# A minibinder for an arginine-flanked helical surface

An arginine, with its long hydrocarbon stalk and charged tip, stood at the edge of a largely nonpolar patch on our target, the tRNA(adenine(34)) deaminase of Halorientalis persicus. Every structure and outcome here was predicted by computer, with nothing measured in a laboratory.

The target sequence: MTGIDFDGFDHEAHMRAAFDLAREAAARGDEPFGSVLVRDDTVVMTESNRVNTESDIRRHPELDLAYRACNEFDPDERAEIVMYTSTEPCPMCAGGMARAGFEGVVYSVGGDEIAAFQGTEPSTRASEILDDTRVVGPVLNEEGRQIHDDFDW

The 65-residue starting binder: MSSNDFASEDDEELFTREETLAFFEGFFEAWDNGDIEAFKELAKKYKFSENVAKALAAAFEYLSR

A model of the two together, with the target as the first chain:
Amino acid sequence: MTGIDFDGFDHEAHMRAAFDLAREAAARGDEPFGSVLVRDDTVVMTESNRVNTESDIRRHPELDLAYRACNEFDPDERAEIVMYTSTEPCPMCAGGMARAGFEGVVYSVGGDEIAAFQGTEPSTRASEILDDTRVVGPVLNEEGRQIHDDFDW
Amino acid sequence: MSSNDFASEDDEELFTREETLAFFEGFFEAWDNGDIEAFKELAKKYKFSENVAKALAAAFEYLSR
């Protein structure tokens, strides 16, 4: 069992870094989603949504980070990593994250909340897919939701 | 409970970095093509728990409609 000091991580600071990335994506013409990977309370990797600007449905930040982390970190290292993401991972991203084996994921805005903003039906929750990864949320929910209130859905 | 200990723990030692990255290639392809059977074979090959595989398969079928 990994022995990370999860409660000692600065969850709010890392979530705000994910929010900044979400805002960058929106400013670029993508949907407002951003994510960071944290090890030992330090950001080690970041991504933002690039689906529209790269014309590639796979350019969700969570999935890109899962792929990049598998390329750059050994399984034991990935088991010490926590993802902070502005929005609960969708099923596609959660599937990739299940292979990556992160210790945890912390989200701000739930998939049900995003579905409401989009006028769509909610999808399978990340906790139903990630049975070996800690799923924690919502964190800074009001702040995270403001990004979507400001976005032209 | 020791229900999964004879199958899953040794299998992680069998996945090199190259094999792990190949999972993503197959996963993206299955997802892009709406190929639920290819996904189920990947989940079995990469030792997802039955609950995870069922949840992903259900989500995959719903999203591909």

That arginine was Arg99. The binder's first helix lay across the target's Leu63, Tyr67, Cys70 and Met92, its second helix reached Arg99, and its third covered the target's Gly95 and Ile129. Each mutant was compared with the best design so far, the parent sequence.

## The helices around the target's Gly95

We begin with Glu13 to Arg and Leu56 to Ile, a mutant expected to be a stronger binder. Loop position 13 had no steady contact either way, while Ile56, in the third helix, met the target's Gly95 and Ile129 as leucine had. New packing by the binder's Phe27 and Phe28 suggested a subtly better fit. Both substitutions were kept.

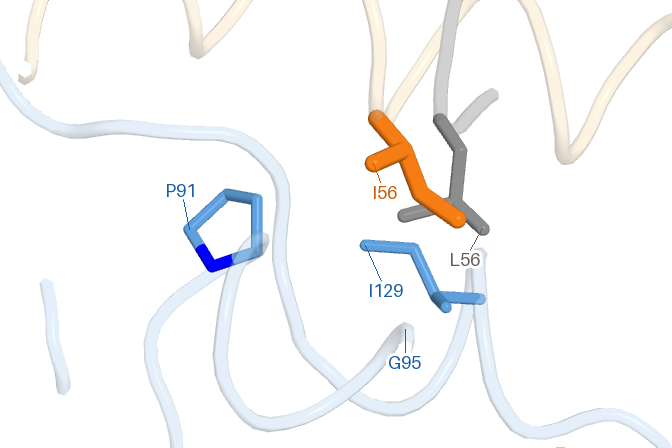
Leu56 to Ile beside the target's Pro91, Gly95 and Ile129, with the old side chain gray, the new one orange and target residues blue. Here and below, any dashes link polar atoms that lie close in one sampled model; the text goes by what most predictions agree on, which may be fewer bonds.

Phe27 to Met, Tyr46 to Ser and Ala55 to Met, one in each helix, were expected to make a much weaker binder. In the parent sequence, Phe27 had covered the target's Leu63, Met92, Gly95 and Gly96, Tyr46 had hydrogen-bonded through its backbone to Arg99, and Ala55 had touched Thr124. The mutant could not be placed reliably, perhaps through lost rings or crowding at 55.

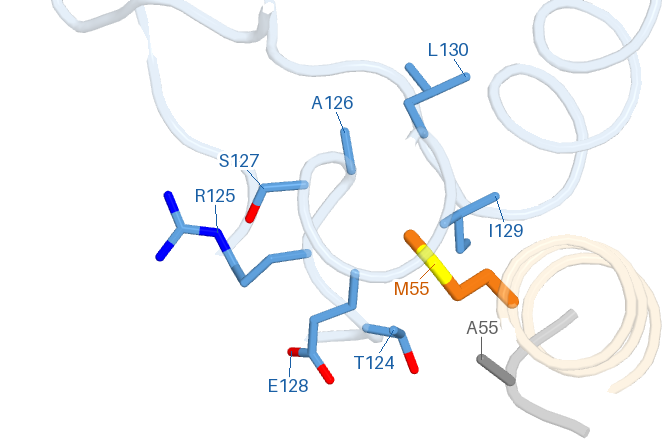
Ala55 to Met, laid onto the earlier pose, near the target's Thr124, Glu128 and Ile129.

With Arg17 to Leu, Trp31 to Met and Asp32 to Glu, all in the first helix, binding was expected to stay about the same. Leu17 lost a hydrogen bond to the target's Asn71 backbone, Met31 reached the target's Arg58 and Leu63 as well as Met92, and Glu32 preserved a salt bridge to Arg58. Gains and losses may have cancelled, and the parent sequence stayed.

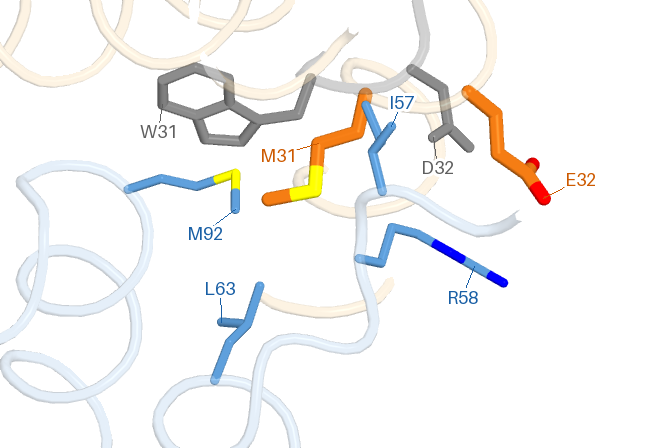
Trp31 to Met and Asp32 to Glu beside the target's Arg58, Leu63 and Met92.

## The rings and loops around the target's Arg99

Phe24 to Gln with Phe48 to Trp gave what was expected to be a far weaker binder. The first helix's Phe24 had nestled among the target's Leu63, Ala66, Tyr67, Cys70 and Gly96, with loop residue Phe48 against Gly95, Ala98 and Arg99. The binder shifted, bringing both new residues to the target's Ile129, possibly because polar glutamine suited that nonpolar hollow poorly.

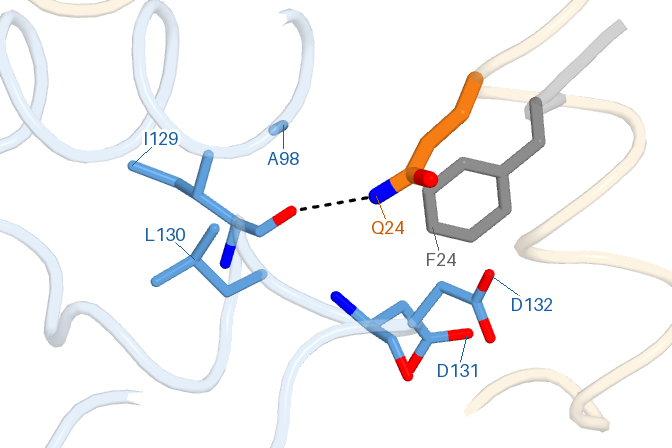
Phe24 to Gln near the target's Ala98 and Ile129, with the old binder laid onto the new pose.

A much weaker binder was also expected from the loop substitutions Leu14 to Val, Phe15 to Met and Phe48 to Ile. Leu14 had rested on the target's Pro75, while Phe15 only grazed Pro75 and Arg99. No dependable complex emerged; branched isoleucine may have been a poor substitute for a flat ring against Arg99.

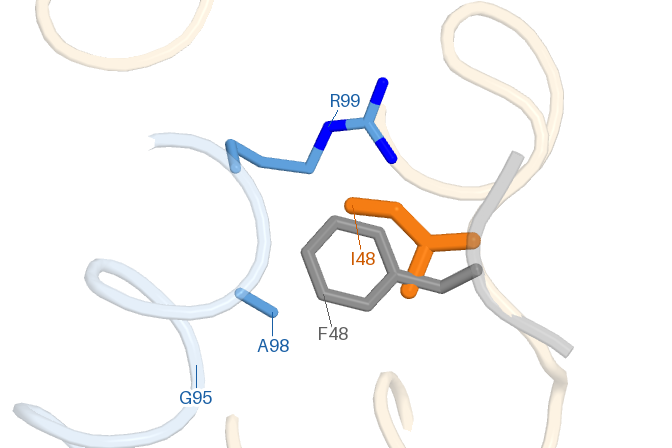
Phe48 to Ile with the target's Gly95, Ala98 and Arg99.

Next came Thr20 to Asn, Tyr46 to His and, in the binder's tail, Leu63 to Tyr, a mutant expected to be a weaker binder. Asn20 and His46 both hydrogen-bonded to the target's Arg99, and Tyr63 settled against its Cys90 and Met92. However, the binder's Phe48 lost contact with Arg99, so the new bonds may have come at the expense of useful packing.

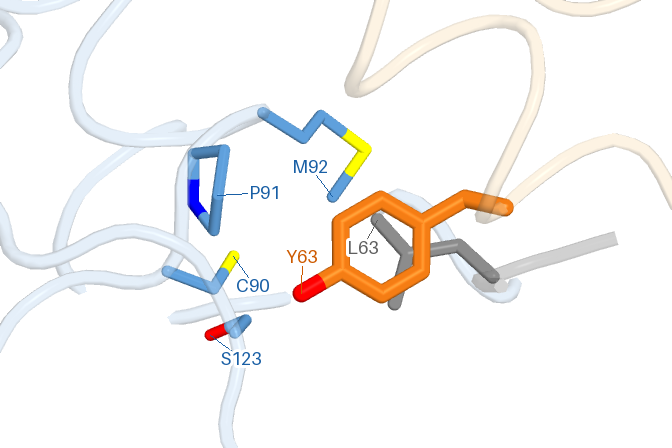
The binder's Leu63 to Tyr beside the target's Cys90 and Met92.

Arg17 to Tyr and Ile56 to Thr were expected to yield a far weaker binder. Its placement was uncertain. Tyrosine may have forfeited the bond to the target's Asn71, and threonine offered less nonpolar surface for its Gly95 and Ile129.

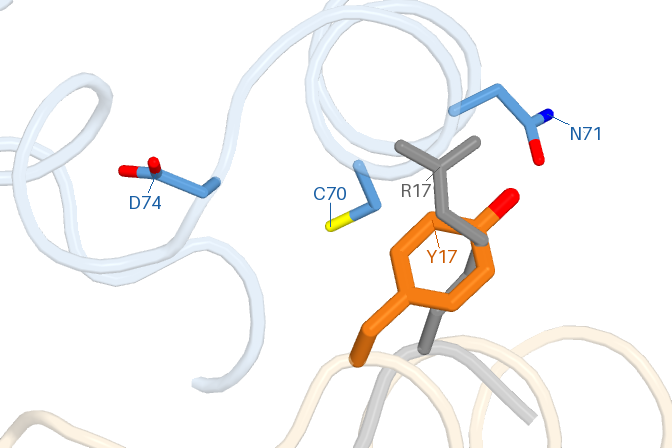
Arg17 to Tyr near the target's Cys70 and Asn71.

For Leu14 to Phe, Phe23 to Tyr and Phe28 to Ile, the expectation was again a much weaker binder. From the first helix, Phe23 had leaned on the target's Arg99, and Phe28 had spanned its Arg58, Leu63 and Tyr67. Isoleucine might not have bridged that distance, but there was no trustworthy structure to check.

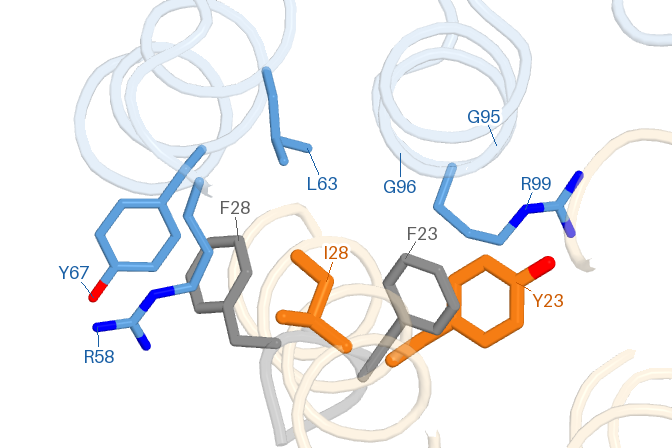
Phe28 to Ile and Phe23 to Tyr, laid onto the earlier pose, with the target's Arg58, Tyr67 and Arg99.

The loop substitutions Glu12 to Phe, Gly34 to Arg and Phe48 to Tyr were expected to produce a stronger binder. Where glutamate had made no lasting contact, Phe12 lay against the target's Pro75, Arg99, Gly101 and Asp132. Tyr48 retained the ring's packing and added a hydrogen bond to the target's Gly95 backbone, while position 34 remained free. Either new ring could have helped, and all three substitutions entered the parent sequence.

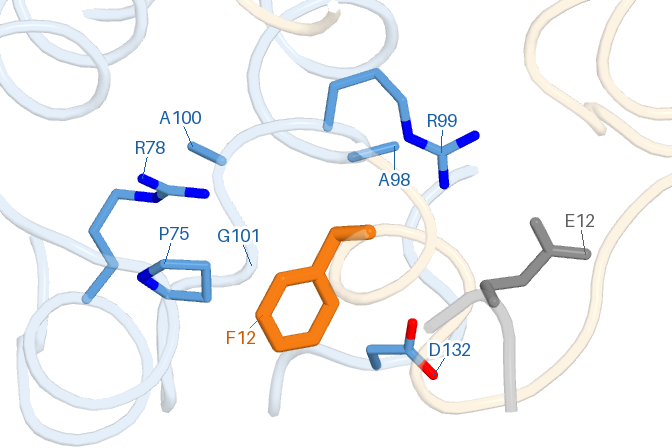
Glu12 to Phe near the target's Pro75, Arg99, Gly101 and Asp132, with the old binder laid onto the new pose.

## The first helix along the target's Tyr67

Phe28 to Trp, paired with Tyr48 to Phe, was expected to give a much weaker binder. Trp28 still touched the target's Arg58 and Tyr67 but missed its Leu63, and Phe48 gave up the bond to Gly95. Earlier parent sequences had tolerated Phe48, which cast some suspicion on the bulky tryptophan without isolating it.

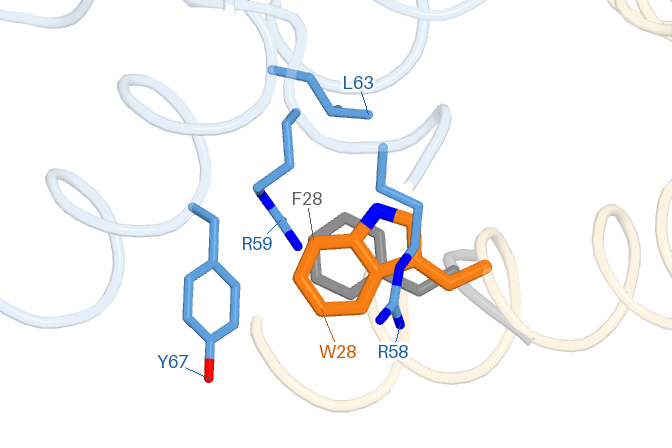
Phe28 to Trp among the target's Arg58, Leu63 and Tyr67.

The mutant carrying Arg17 to Glu and Tyr46 to Ile was expected to be a far weaker binder. Arg17 had bonded to both backbone and side chain of the target's Asn71, and Tyr46 had lain against its Arg99. No convincing arrangement was found, plausibly because a hydrogen-bond donor and a ring were both gone.

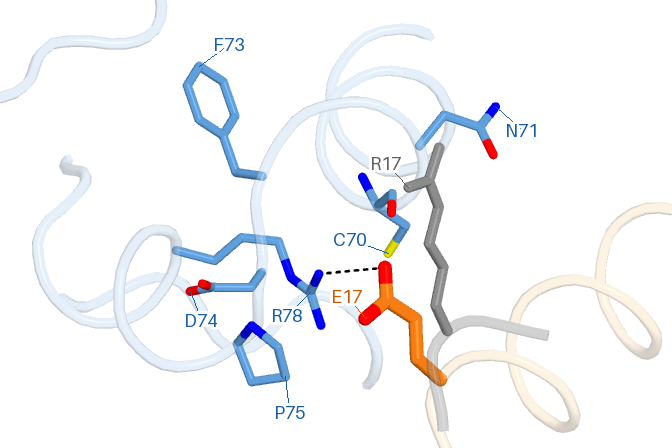
Arg17 to Glu near the target's Asn71 and Asp74.

Phe24 to Ala with Lys47 to Arg was likewise expected to make a much weaker binder. The complex was too uncertain to read. Since loop residue Lys47 had no steady partner, the likelier cause was emptying the hollow beside the target's Tyr67 and Cys70.

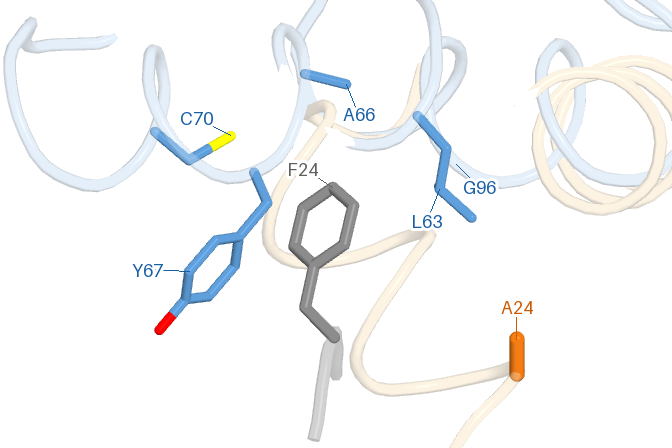
Phe24 to Ala, laid onto the earlier pose, among the target's Ala66, Tyr67 and Cys70.

From Phe24 to Leu, Phe28 to Asp and Trp31 to Tyr, a far weaker binder was expected. These shrank three side chains that had covered the target from Cys70 across to Met92, and put a charge near its Leu63. Either change might explain why the mutant found no reliable position.

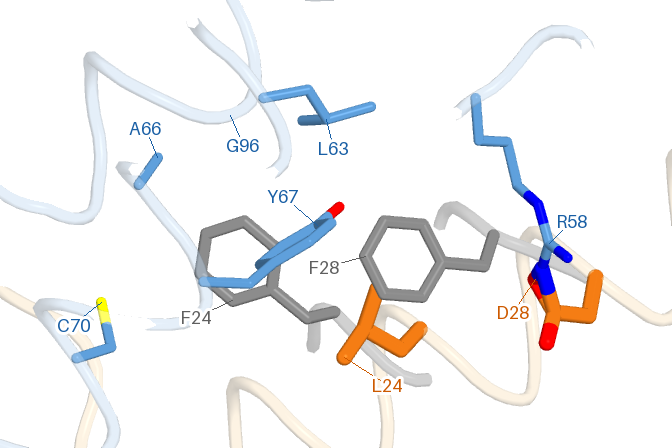
Phe24 to Leu and Phe28 to Asp with the target's Arg58, Leu63, Tyr67 and Cys70.

Phe12 to Asn, Phe28 to Asp and Ile56 to Leu were also expected to leave a much weaker binder. No credible pose emerged. Leu56 had served in the starting design, so losing the rings over the target's Pro75 and Tyr67 probably mattered more.

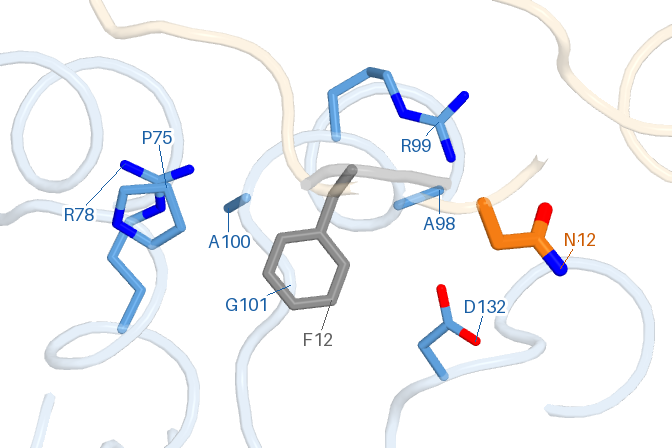
Phe12 to Asn, laid onto the earlier pose, near the target's Pro75 and Arg99.

## The surface around the target's Arg58 and Met92

Met1 to Val and Asp32 to Glu gave a mutant expected to be a stronger binder. Position 1 had no stable contact before or after. In this parent sequence Asp32 had merely touched the target's Arg58, whereas the longer Glu32 formed a salt bridge. That was the plausible gain, although Glu32 had brought no net benefit alongside Leu17 and Met31. Both substitutions were carried forward.

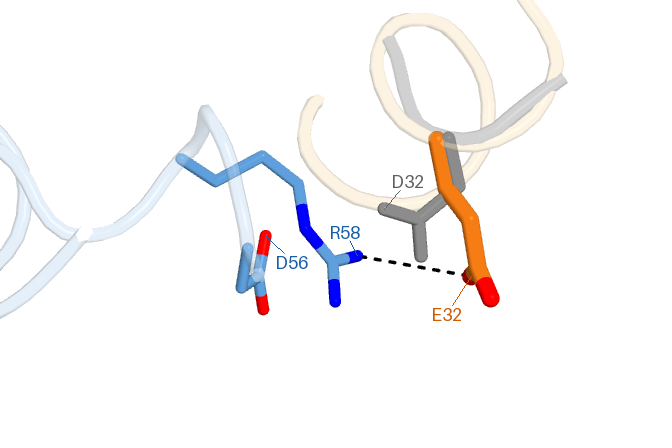
Asp32 to Glu beside the target's Asp56 and Arg58.

Combining Arg17 to Glu, Phe27 to Trp and Ala55 to Ser was expected to create a far weaker binder. Glu17 only brushed the target's Asn71, losing arginine's hydrogen bonds. Trp27 bonded to the target's Met92 backbone but lost its Leu63, while Ser55 stayed on Thr124. The new bond apparently could not offset the losses.

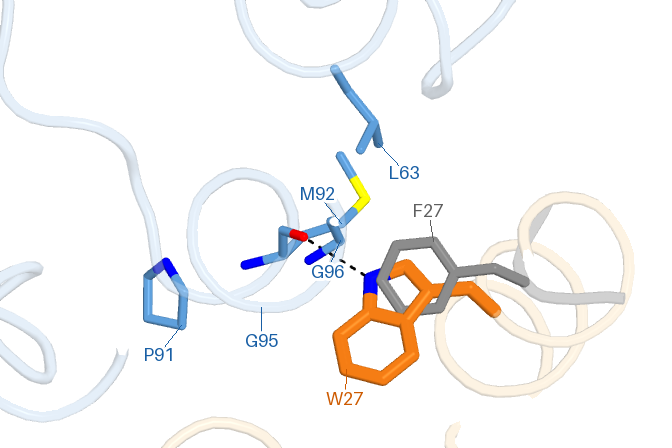
Phe27 to Trp with the target's Leu63, Met92, Gly95 and Gly96.

With Arg13 to Ile, Phe27 to Tyr and Val52 to Ala, a stronger binder was expected. Tyr27 kept phenylalanine's packing partners and added a hydrogen bond to the target's Met92 backbone. Ile13 surrendered a salt bridge to the target's Asp76, and Ala52, in the third helix, stayed on its Ile129. The gain may have come from the hydroxyl, or from a bond gained between the binder's Ser49 and the target's Asp131. All three substitutions were kept.

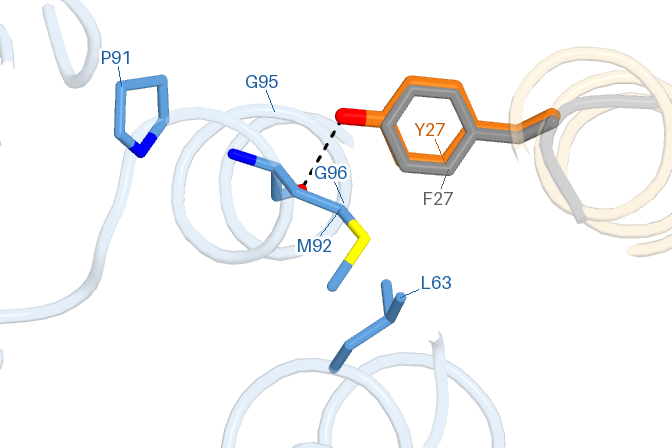
Phe27 to Tyr with the target's Leu63, Met92, Gly95 and Gly96.

## The whole interface

That mutant was the best overall, confidently modelled and expected to be a far stronger binder than the starting design.

Its sequence: VSSNDFASEDDFILFTREETLAFFEGYFEAWENRDIEAFKELAKKYKYSENAAKAIAAAFEYLSR

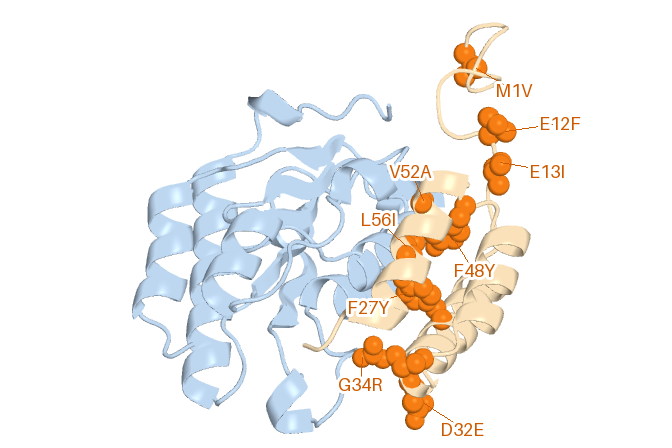
The final complex, with the target pale blue, the binder pale orange and side chains that differ from the start as orange spheres.

So what did this target want? Substitutions always came in groups, so the lessons for single positions remained inferences. The predictions favored an aromatic face on the binder's first helix, with Phe24 and Phe28 against the target's Tyr67, and further rings at 12, 23 and 46 around its Arg99. They favored tyrosines at 27 and 48, which kept their packing while bonding to the target's backbone. At the rim they favored Arg17 facing the target's Asn71 and Glu32 facing its Arg58, with nonpolar Ala52, Ala55 and Ile56 over its Ile129.

The combinations to avoid, by these predictions, included smaller or polar residues at binder positions 24 and 28, tryptophan at 27, 28 or 48, glutamate at 17, or the loss of a ring at 46 or 48.